Substitutions in a minibinder against a Nocardia PilZ domain-containing protein

A strand arginine is the most distinctive residue of this site on a PilZ domain-containing protein from Nocardia, placing a positive charge beside loops rich in proline, valine and leucine. The binder is a helical minibinder of 67 residues. All structures and binding effects described here are computed predictions, and none has been measured.

Target sequence, possibly one domain of the protein: MTSPYLRIPIDADQGFPQAVRIALGQRIYVLSFSVTVTDETLLASDKPLSLPRPGAYLVLDVSAEQAQGTRILFHRKLVPSLEYGAHELGLVFTELAVHPRNLNGAGAFGSVVTGGVVTRWAS

Starting binder: GIDVERLREIAKRGEGYEFIEDFLEMVADADEETIRREAREYYRDAKVLKEKYGIRVPLEALEEVIR

Folding the sequences together gives this model.
């Protein structure tokens, strides 16, 4: 039986950067989402910015918590619909849009980040 | 090893410098097999970014690492 992708509990209204934790047995992975903006004219938008676009990206960092601290396992500017592997995690994202106001705090401004996770080694 | 300055110069011609900096940071302490594998994955992403999203990306620099 093939395991389906489980929804990553991302709440884009909380603002960016933000992180979610995923526990698999005794291992804990931290998925950190941040937005890089290199074209500052995009910050004047009164609507969510679809990502990726020239000048703005949603960046995912995946790290593992270990006895000696955290270790970064994955750092990518996300492309929708591509399947990513980060250690035992399989990841895919389908909707990526971030309103500039969510770069400065929480609020309901129409931002959305939709993604799923699966264990790659359990299939 | 990887010739970092050469990769940066190649990336500047493609206007993909920040993507190469991200890659180099990720593989800073990795062995050659890991570096080549990561470069192939970055290349897959870079092609989609260019073709679908019109983003300037460092394809030539990534090809250099893959070779």
């Amino acid at each position: 039986m093939t395991s389906p992708y489980l929804r990553i509990p991302i709440d884009a209204d909380q603002g960016f950067p933000q992180a979610v934790r995923i526990a698999l047995g005794q291992r804990i992975y931290v998925l950190s989402f941040s937005v890089t903006v290199t074209d500052e004219t995009l910050l004047a938008s009164d609507k969510p910015l679809s990502l990726p676009r020239p000048g703005a990206y949603l960046v995912l960092d995946v790290s593992a918590e270990q006895a000696q601290g955290t270790r970064i396992l994955f750092h990518r500017k996300l492309v929708p619909s591509l399947e990513y592997g980060a250690h035992e995690l399989g990841l895919v994202f389908t909707e990526l849009a971030v309103h500039p106001r969510n770069l400065n705090g929480a609020g309901a401004f129409g931002s959305v980040v939709t993604g799923g996770v699966v264990t790659r080694w359990a299939s | 090893g990887i010739d970092v300055e050469r990769l940066r110069e190649i990336a500047k011609r493609g206007e993909g410098y920040e993507f190469i900096e991200d890659f180099l940071e990720m593989v800073a302490d990795a062995d050659e097999e890991t570096i080549r594998r990561e470069a192939r994955e970055y290349y897959r992403d870079a092609k989609v970014l260019k073709e679908k999203y019109g983003i300037r990306v460092p394809l030539e620099a990534l090809e250099e690492v893959i070779r």

Residues belong to the binder unless marked as the target's. At the start, helix 3 offers E41 and D45 to target R76, while V48, L49, Y53 and the loop residue I55 cover the nonpolar surface around target P52 and V79. Helix 2 meets target F74, H75 and K77. Each trial modifies the incumbent, the best design so far, and is compared with it.

Trial 1 makes E38Y/Y42L/L49E/Y53R in helix 3. E38 grazes target R76, Y42 rests on it and hydrogen-bonds to the target H75 backbone, and L49 and Y53 cover target P52, V79 and P80. Predicted affinity is far lower. No reliable pose emerges, plausibly in part because charged groups now face nonpolar surface.

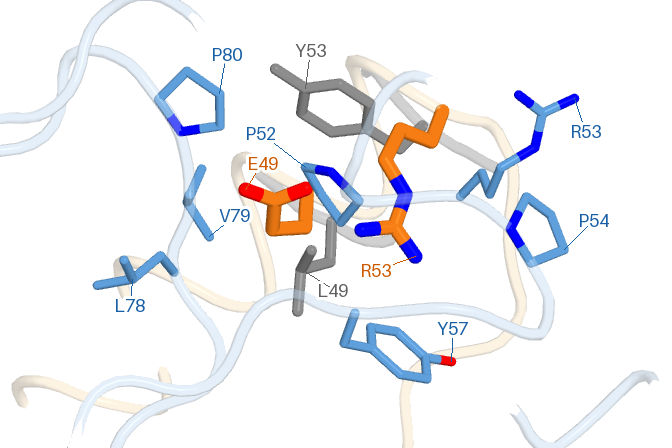
Y53R/L49E is overlaid on the earlier pose near target P52, V79 and P80, with old side chains gray, new ones orange and target residues blue. Here and below, any dashes link polar atoms that lie close in one sampled model; the text goes by what most predictions agree on, which may be fewer bonds.

Trial 2 combines D3S/M26I/I55F. D3 has no stable contact, M26 lies against target F74 and H75, and I55 against target P52, R53, P54 and Y57. The predicted effect is strongly negative. The binder cannot be placed with confidence, and the contacts do not reveal which substitution is responsible.

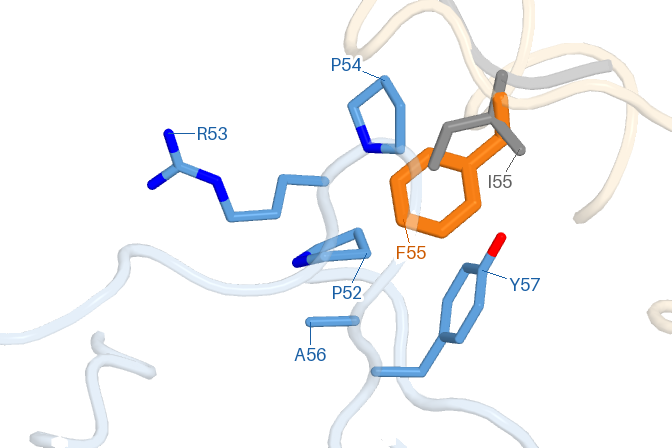
I55F is overlaid on the earlier pose near target P52, P54 and Y57.

Trial 3 introduces D22P/E41Q/R44K. D22 and E41 form salt bridges with target K77 and R76 respectively, and R44 hydrogen-bonds to the target E83 backbone. The set is predicted to diminish binding sharply. Its pose is uncertain, perhaps because both acids are gone and proline, lacking a backbone hydrogen-bond donor, disturbs helix 2.

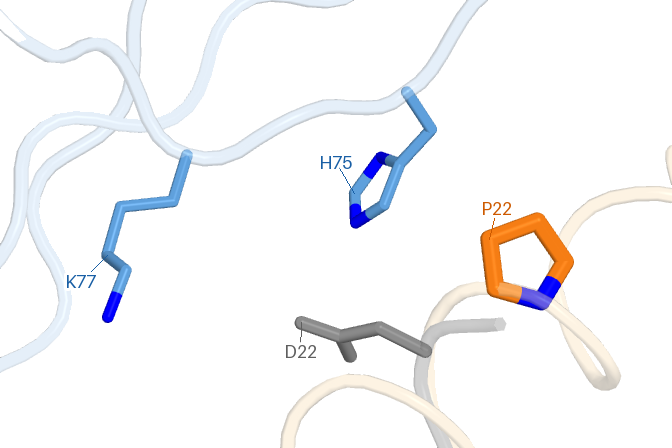
D22P is shown with target H75 and K77.

Trial 4 makes E15D/L24F/I55F. Of these positions only I55 steadily meets the target, at its P52 to P54 loop and its Y57. Predicted affinity is higher, and this variant becomes the incumbent. F55 keeps the loop contacts, D15 brushes target P54, and F19 now reaches target P52 and V79. E41 releases target R76, and D22 leaves target H75. Aromatic rings stack well against proline and may explain the gain, but no substitution is isolated, and I55F also appeared in trial 2.

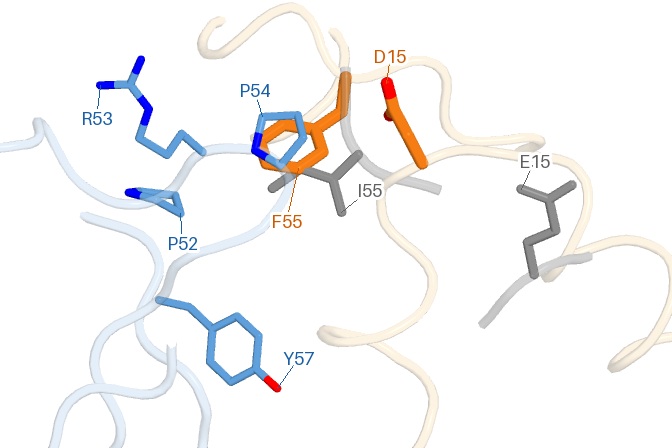
I55F/E15D is shown with target P52, R53, P54 and Y57.

Trial 5 tests D22E/Y42F/D45Q/F55Y. D22 pairs with target K77, Y42 leans on target R76, and F55 covers the target P52 loop. D45 pairs with target R76 and hydrogen-bonds to target Y84. Predicted affinity is much lower. No dependable complex results, possibly because neutral glutamine cannot replace the salt bridge.

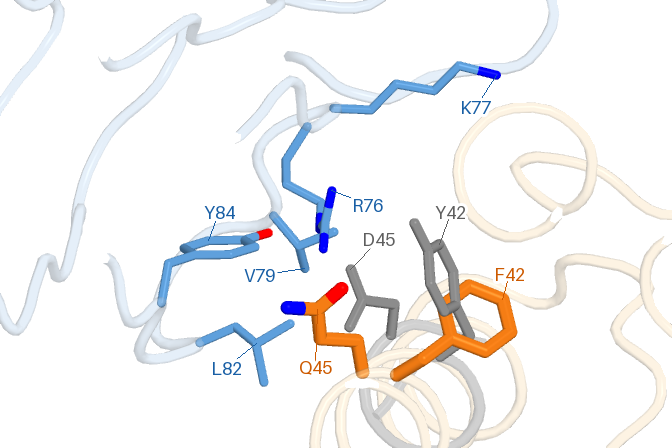
D45Q/Y42F appears beside target R76, V79 and Y84.

In trial 6, D22N/L49Y/K52I/Y53R replaces the acid paired with target K77, a lysine grazing target S81, and the leucine and tyrosine on target P52. The predicted effect is strongly negative. The pose is unresolved, and as in trial 1, disturbed packing at positions 49 and 53 is a plausible cause.

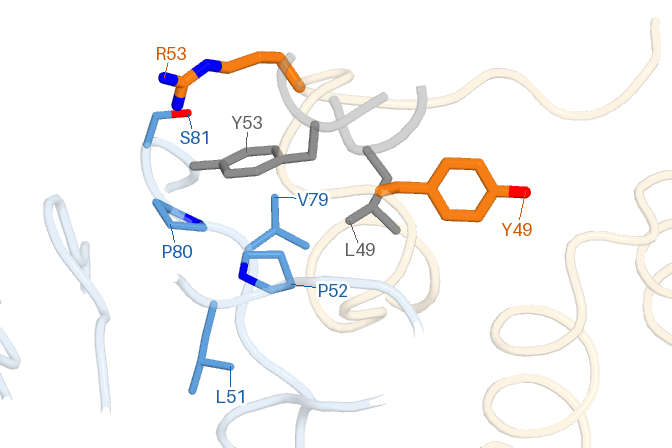
L49Y/Y53R is overlaid on the earlier pose near target P52, V79 and P80.

Trial 7 makes D15K alone, at a loop residue that only skims target P54. This is predicted to diminish binding greatly, and the binder has no well-defined placement. So light a contact does not explain the loss, although the charge reversal may be unfavorable near target R53.

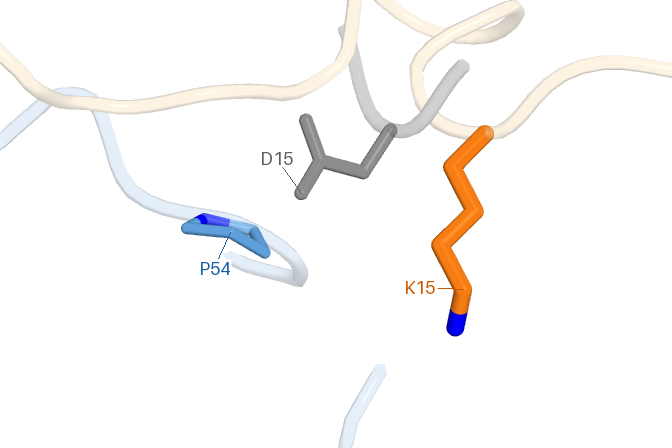
D15K is shown with target P54.

Trial 8 applies D22E/D45G/Y53E to the partners of target K77 and R76 and to the ring on target P52 and P80. Predicted affinity is far lower, with no trustworthy pose. Glycine removes a salt bridge and tends to weaken helices, while glutamate suits prolines poorly, so either could contribute.

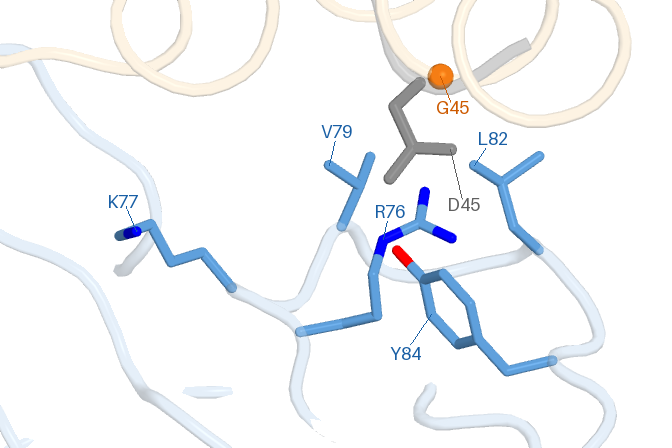
D45G is overlaid on the earlier pose near target R76, V79 and Y84.

Trial 9 combines D15L/E41Y/R44K. D15 and E41 lightly touch target P54 and R76 respectively, while R44 lies on target L82 and bonds to the target E83 backbone. A large negative effect is predicted. The pose is uncertain, and lysine may be unable to reproduce arginine's reach and hydrogen bonding.

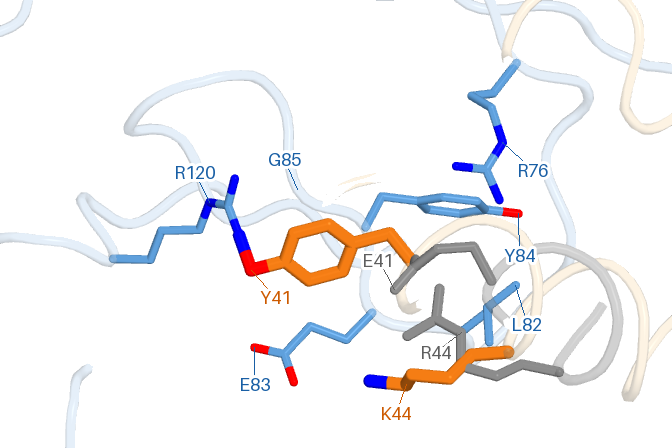
R44K/E41Y appears beside target R76, L82 and E83.

Trial 10 makes D15S/E18Q/D22I/Y53Q. E18, in helix 2, rests on target Y57 and shares a backbone hydrogen bond with target K77, the partner of D22. D15 and Y53 border the target's prolines. Predicted affinity is much lower. No clear pose remains, and the lost acids cannot be separated from the lost ring as causes.

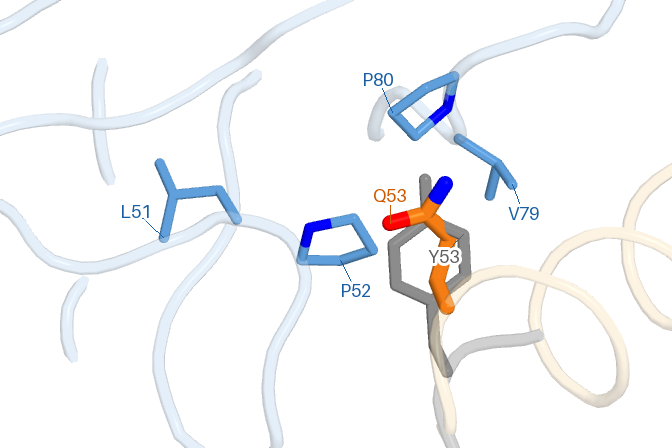
Y53Q is overlaid on the earlier pose near target P52 and P80.

Trial 11 introduces E18M/R44W/D45Y/Y53T at residues whose partners include target Y57, L82, R76 and P80, in that order. The combination is predicted to diminish binding severely. It yields no reliable placement, perhaps because adjacent bulky rings crowd the surface where R44 and D45 made polar contacts.

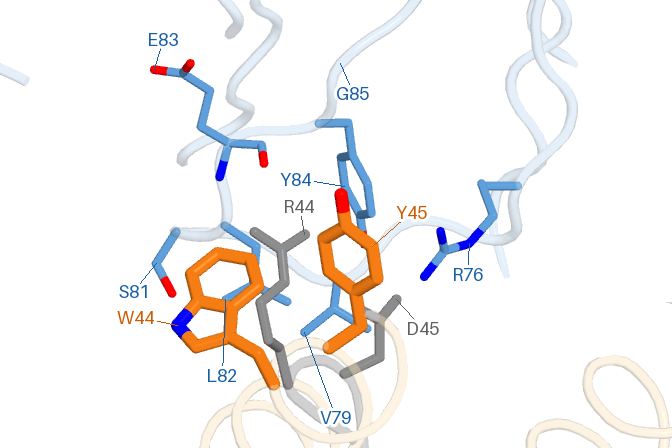
D45Y/R44W is overlaid on the earlier pose near target R76, L82 and Y84.

Trial 12 makes only D45E, lengthening the acid that pairs with target R76, hydrogen-bonds to target Y84 and touches target V79 and L82. The predicted effect is strongly negative. E45 keeps the salt bridge but loses target Y84. Y42 separates from target R76 and R44 from target L82 and E83, although Y53 gains target V79. The extra methylene apparently shifts helix 3, suggesting that length matters here even when charge is preserved.

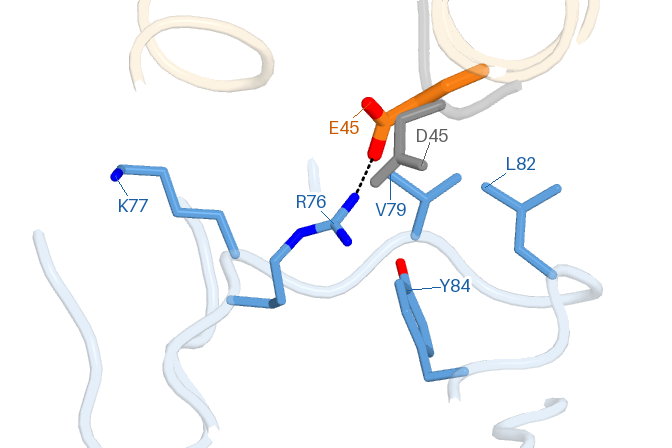
D45E is shown with target R76, V79, L82 and Y84.

Trial 13 tests D22W/R44K/D45F/F55W, replacing the partners of target K77, E83, R76 and the target P52 loop. Predicted affinity is far lower. The complex is poorly defined, as might follow from exchanging salt bridges for large rings.

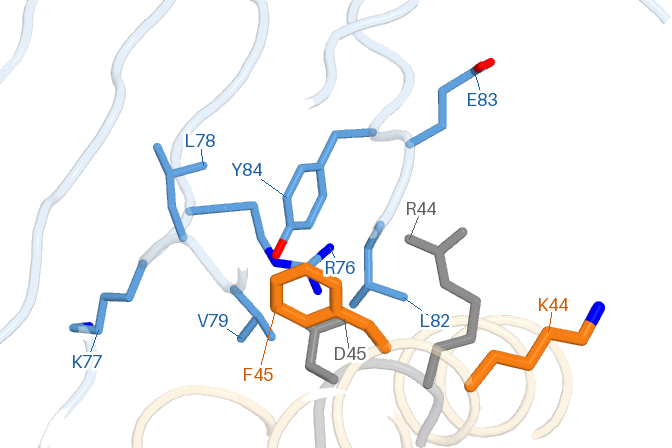
D45F/R44K is overlaid on the earlier pose near target R76, E83 and Y84.

In trial 14, the substitutions are V4L/D45M/F55E/R56N. V4 and R56 have no lasting contacts, whereas D45 holds target R76 and F55 covers target P52 to P54. These changes are predicted to diminish binding greatly. No settled pose is found, plausibly because a charged contact becomes nonpolar and a nonpolar one becomes charged.

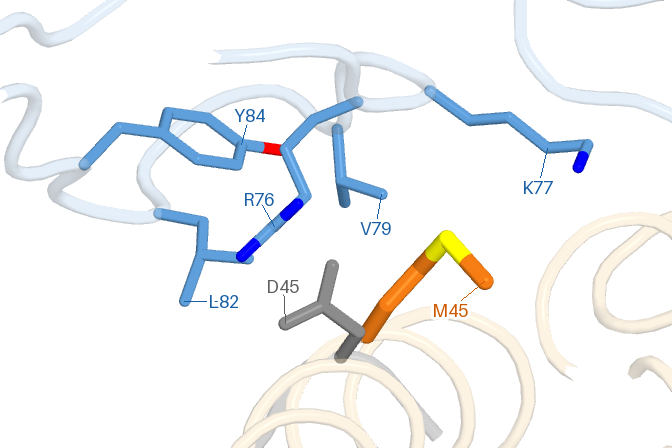
D45M appears beside target R76, V79 and Y84.

Trial 15 makes D22H/Y53L/F55Y, altering the acid at target K77 and both rings around target P52. The predicted effect is large and negative. The placement is doubtful, and the proline surface may be sensitive to side-chain shape, though D22H could also contribute.

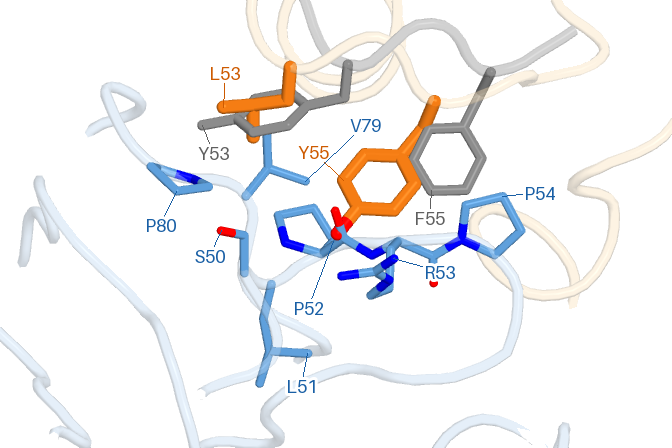
F55Y/Y53L is overlaid on the earlier pose near target P52, P54 and P80.

Trial 16 combines D15T/E18I/R44L/F55R. D15 and F55 adjoin target P54, E18 meets target Y57 and K77, and R44 meets target L82 and E83. Predicted affinity is much lower. With no dependable pose, lost hydrogen bonding and a new positive charge near target R53 are only possible explanations.

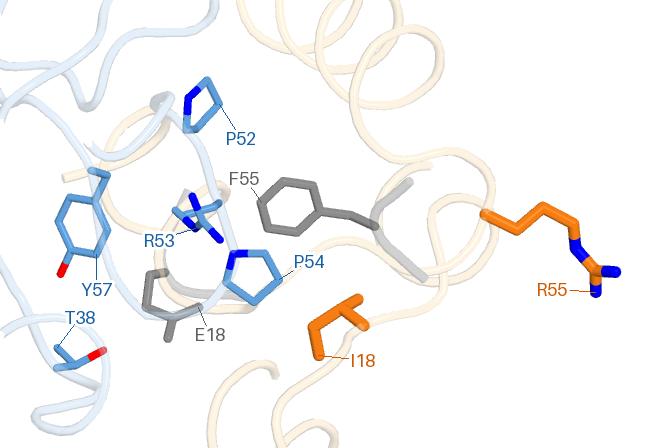
F55R/E18I is overlaid on the earlier pose near target T38, R53 and Y57.

Trial 17 applies E18G/D45L/F55D/R56N. The first three positions contact target Y57, R76 and P52 respectively, and R56 has no steady partner. A strongly negative effect is predicted. The binder's position is unresolved, probably because several parts of the interface are weakened together.

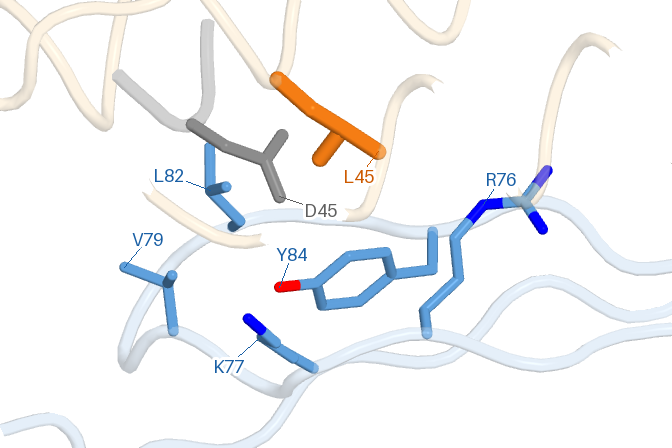
D45L is shown with target R76, V79 and Y84.

Trial 18 makes M26I in helix 2 of the incumbent, still the trial 4 design, where M26 no longer has a stable target contact. The substitution is predicted to boost binding and is kept. I26 has no stable contact either, so the interface does not explain the gain. An effect on the binder's own packing is possible.

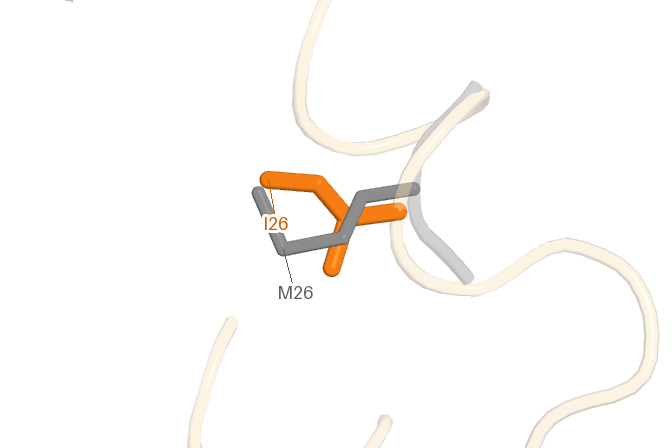
M26I is shown with no target residue close enough to draw.

Trial 19 introduces D3S/G16V/E21Q/P58D. E21 forms a salt bridge with target K77, and the others have no steady partners. Predicted affinity is higher, and all four substitutions carry forward. None of the new residues holds a target contact, but E18 now rests on target T38 and hydrogen-bonds to target Y57, and Y42 hydrogen-bonds to target R76. D22 loses its salt bridge, and D45 loses target L82 and its hydrogen bond to target Y84. The gain may reflect a reseating of the binder, with no single substitution identifiable as the cause.

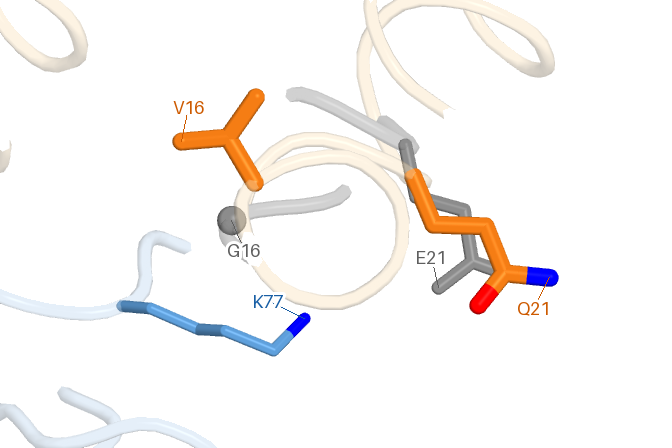
E21Q/G16V is shown with target K77.

The best design is that of trial 19, carrying D3S/E15D/G16V/E21Q/L24F/M26I/I55F/P58D. Its predicted affinity is far higher than that of the starting binder, and its interface is modelled with confidence. It contains every substitution from the rejected trial 2, which suggests that their effects depend on the surrounding sequence.

Final binder: GISVERLREIAKRGDVYEFIQDFFEIVADADEETIRREAREYYRDAKVLKEKYGFRVDLEALEEVIR

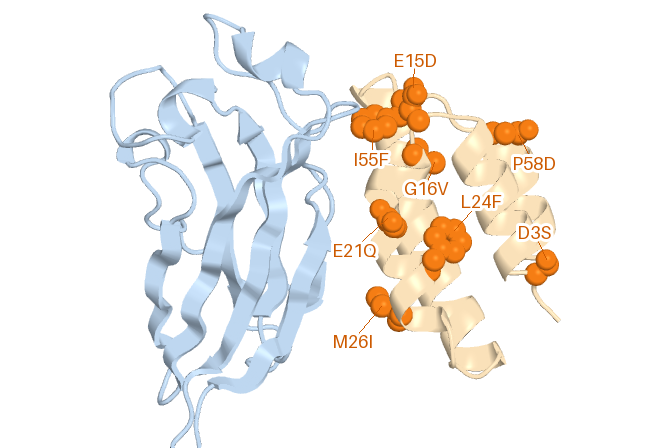
The final complex has the target in pale blue, the binder in pale orange and side chains that differ from the start as orange spheres.

The predictions favor a binder that covers the target's proline-rich loops with nonpolar side chains. Aromatic F19, Y53 and F55 gather around target P52, with Y53 extending to target P80 and F55 to target P54 and Y57. Aliphatic V48 and L49 cover target V79. Polar contacts border this patch: the short acid D45 pairs with target R76, Y42 hydrogen-bonds to the same arginine, R44 reaches the target E83 backbone, and E18 bonds to target T38 and Y57.

Single substitutions support aspartate over glutamate at 45, aspartate over lysine at 15, and isoleucine over methionine at 26. The other preferences rest on modelled contacts and combined changes, so they are less certain. Salt bridges to target K77 appear dispensable. The predictions argue against lengthening or neutralizing D45, placing a positive charge at 15, and introducing charged side chains at 49, 53 or 55.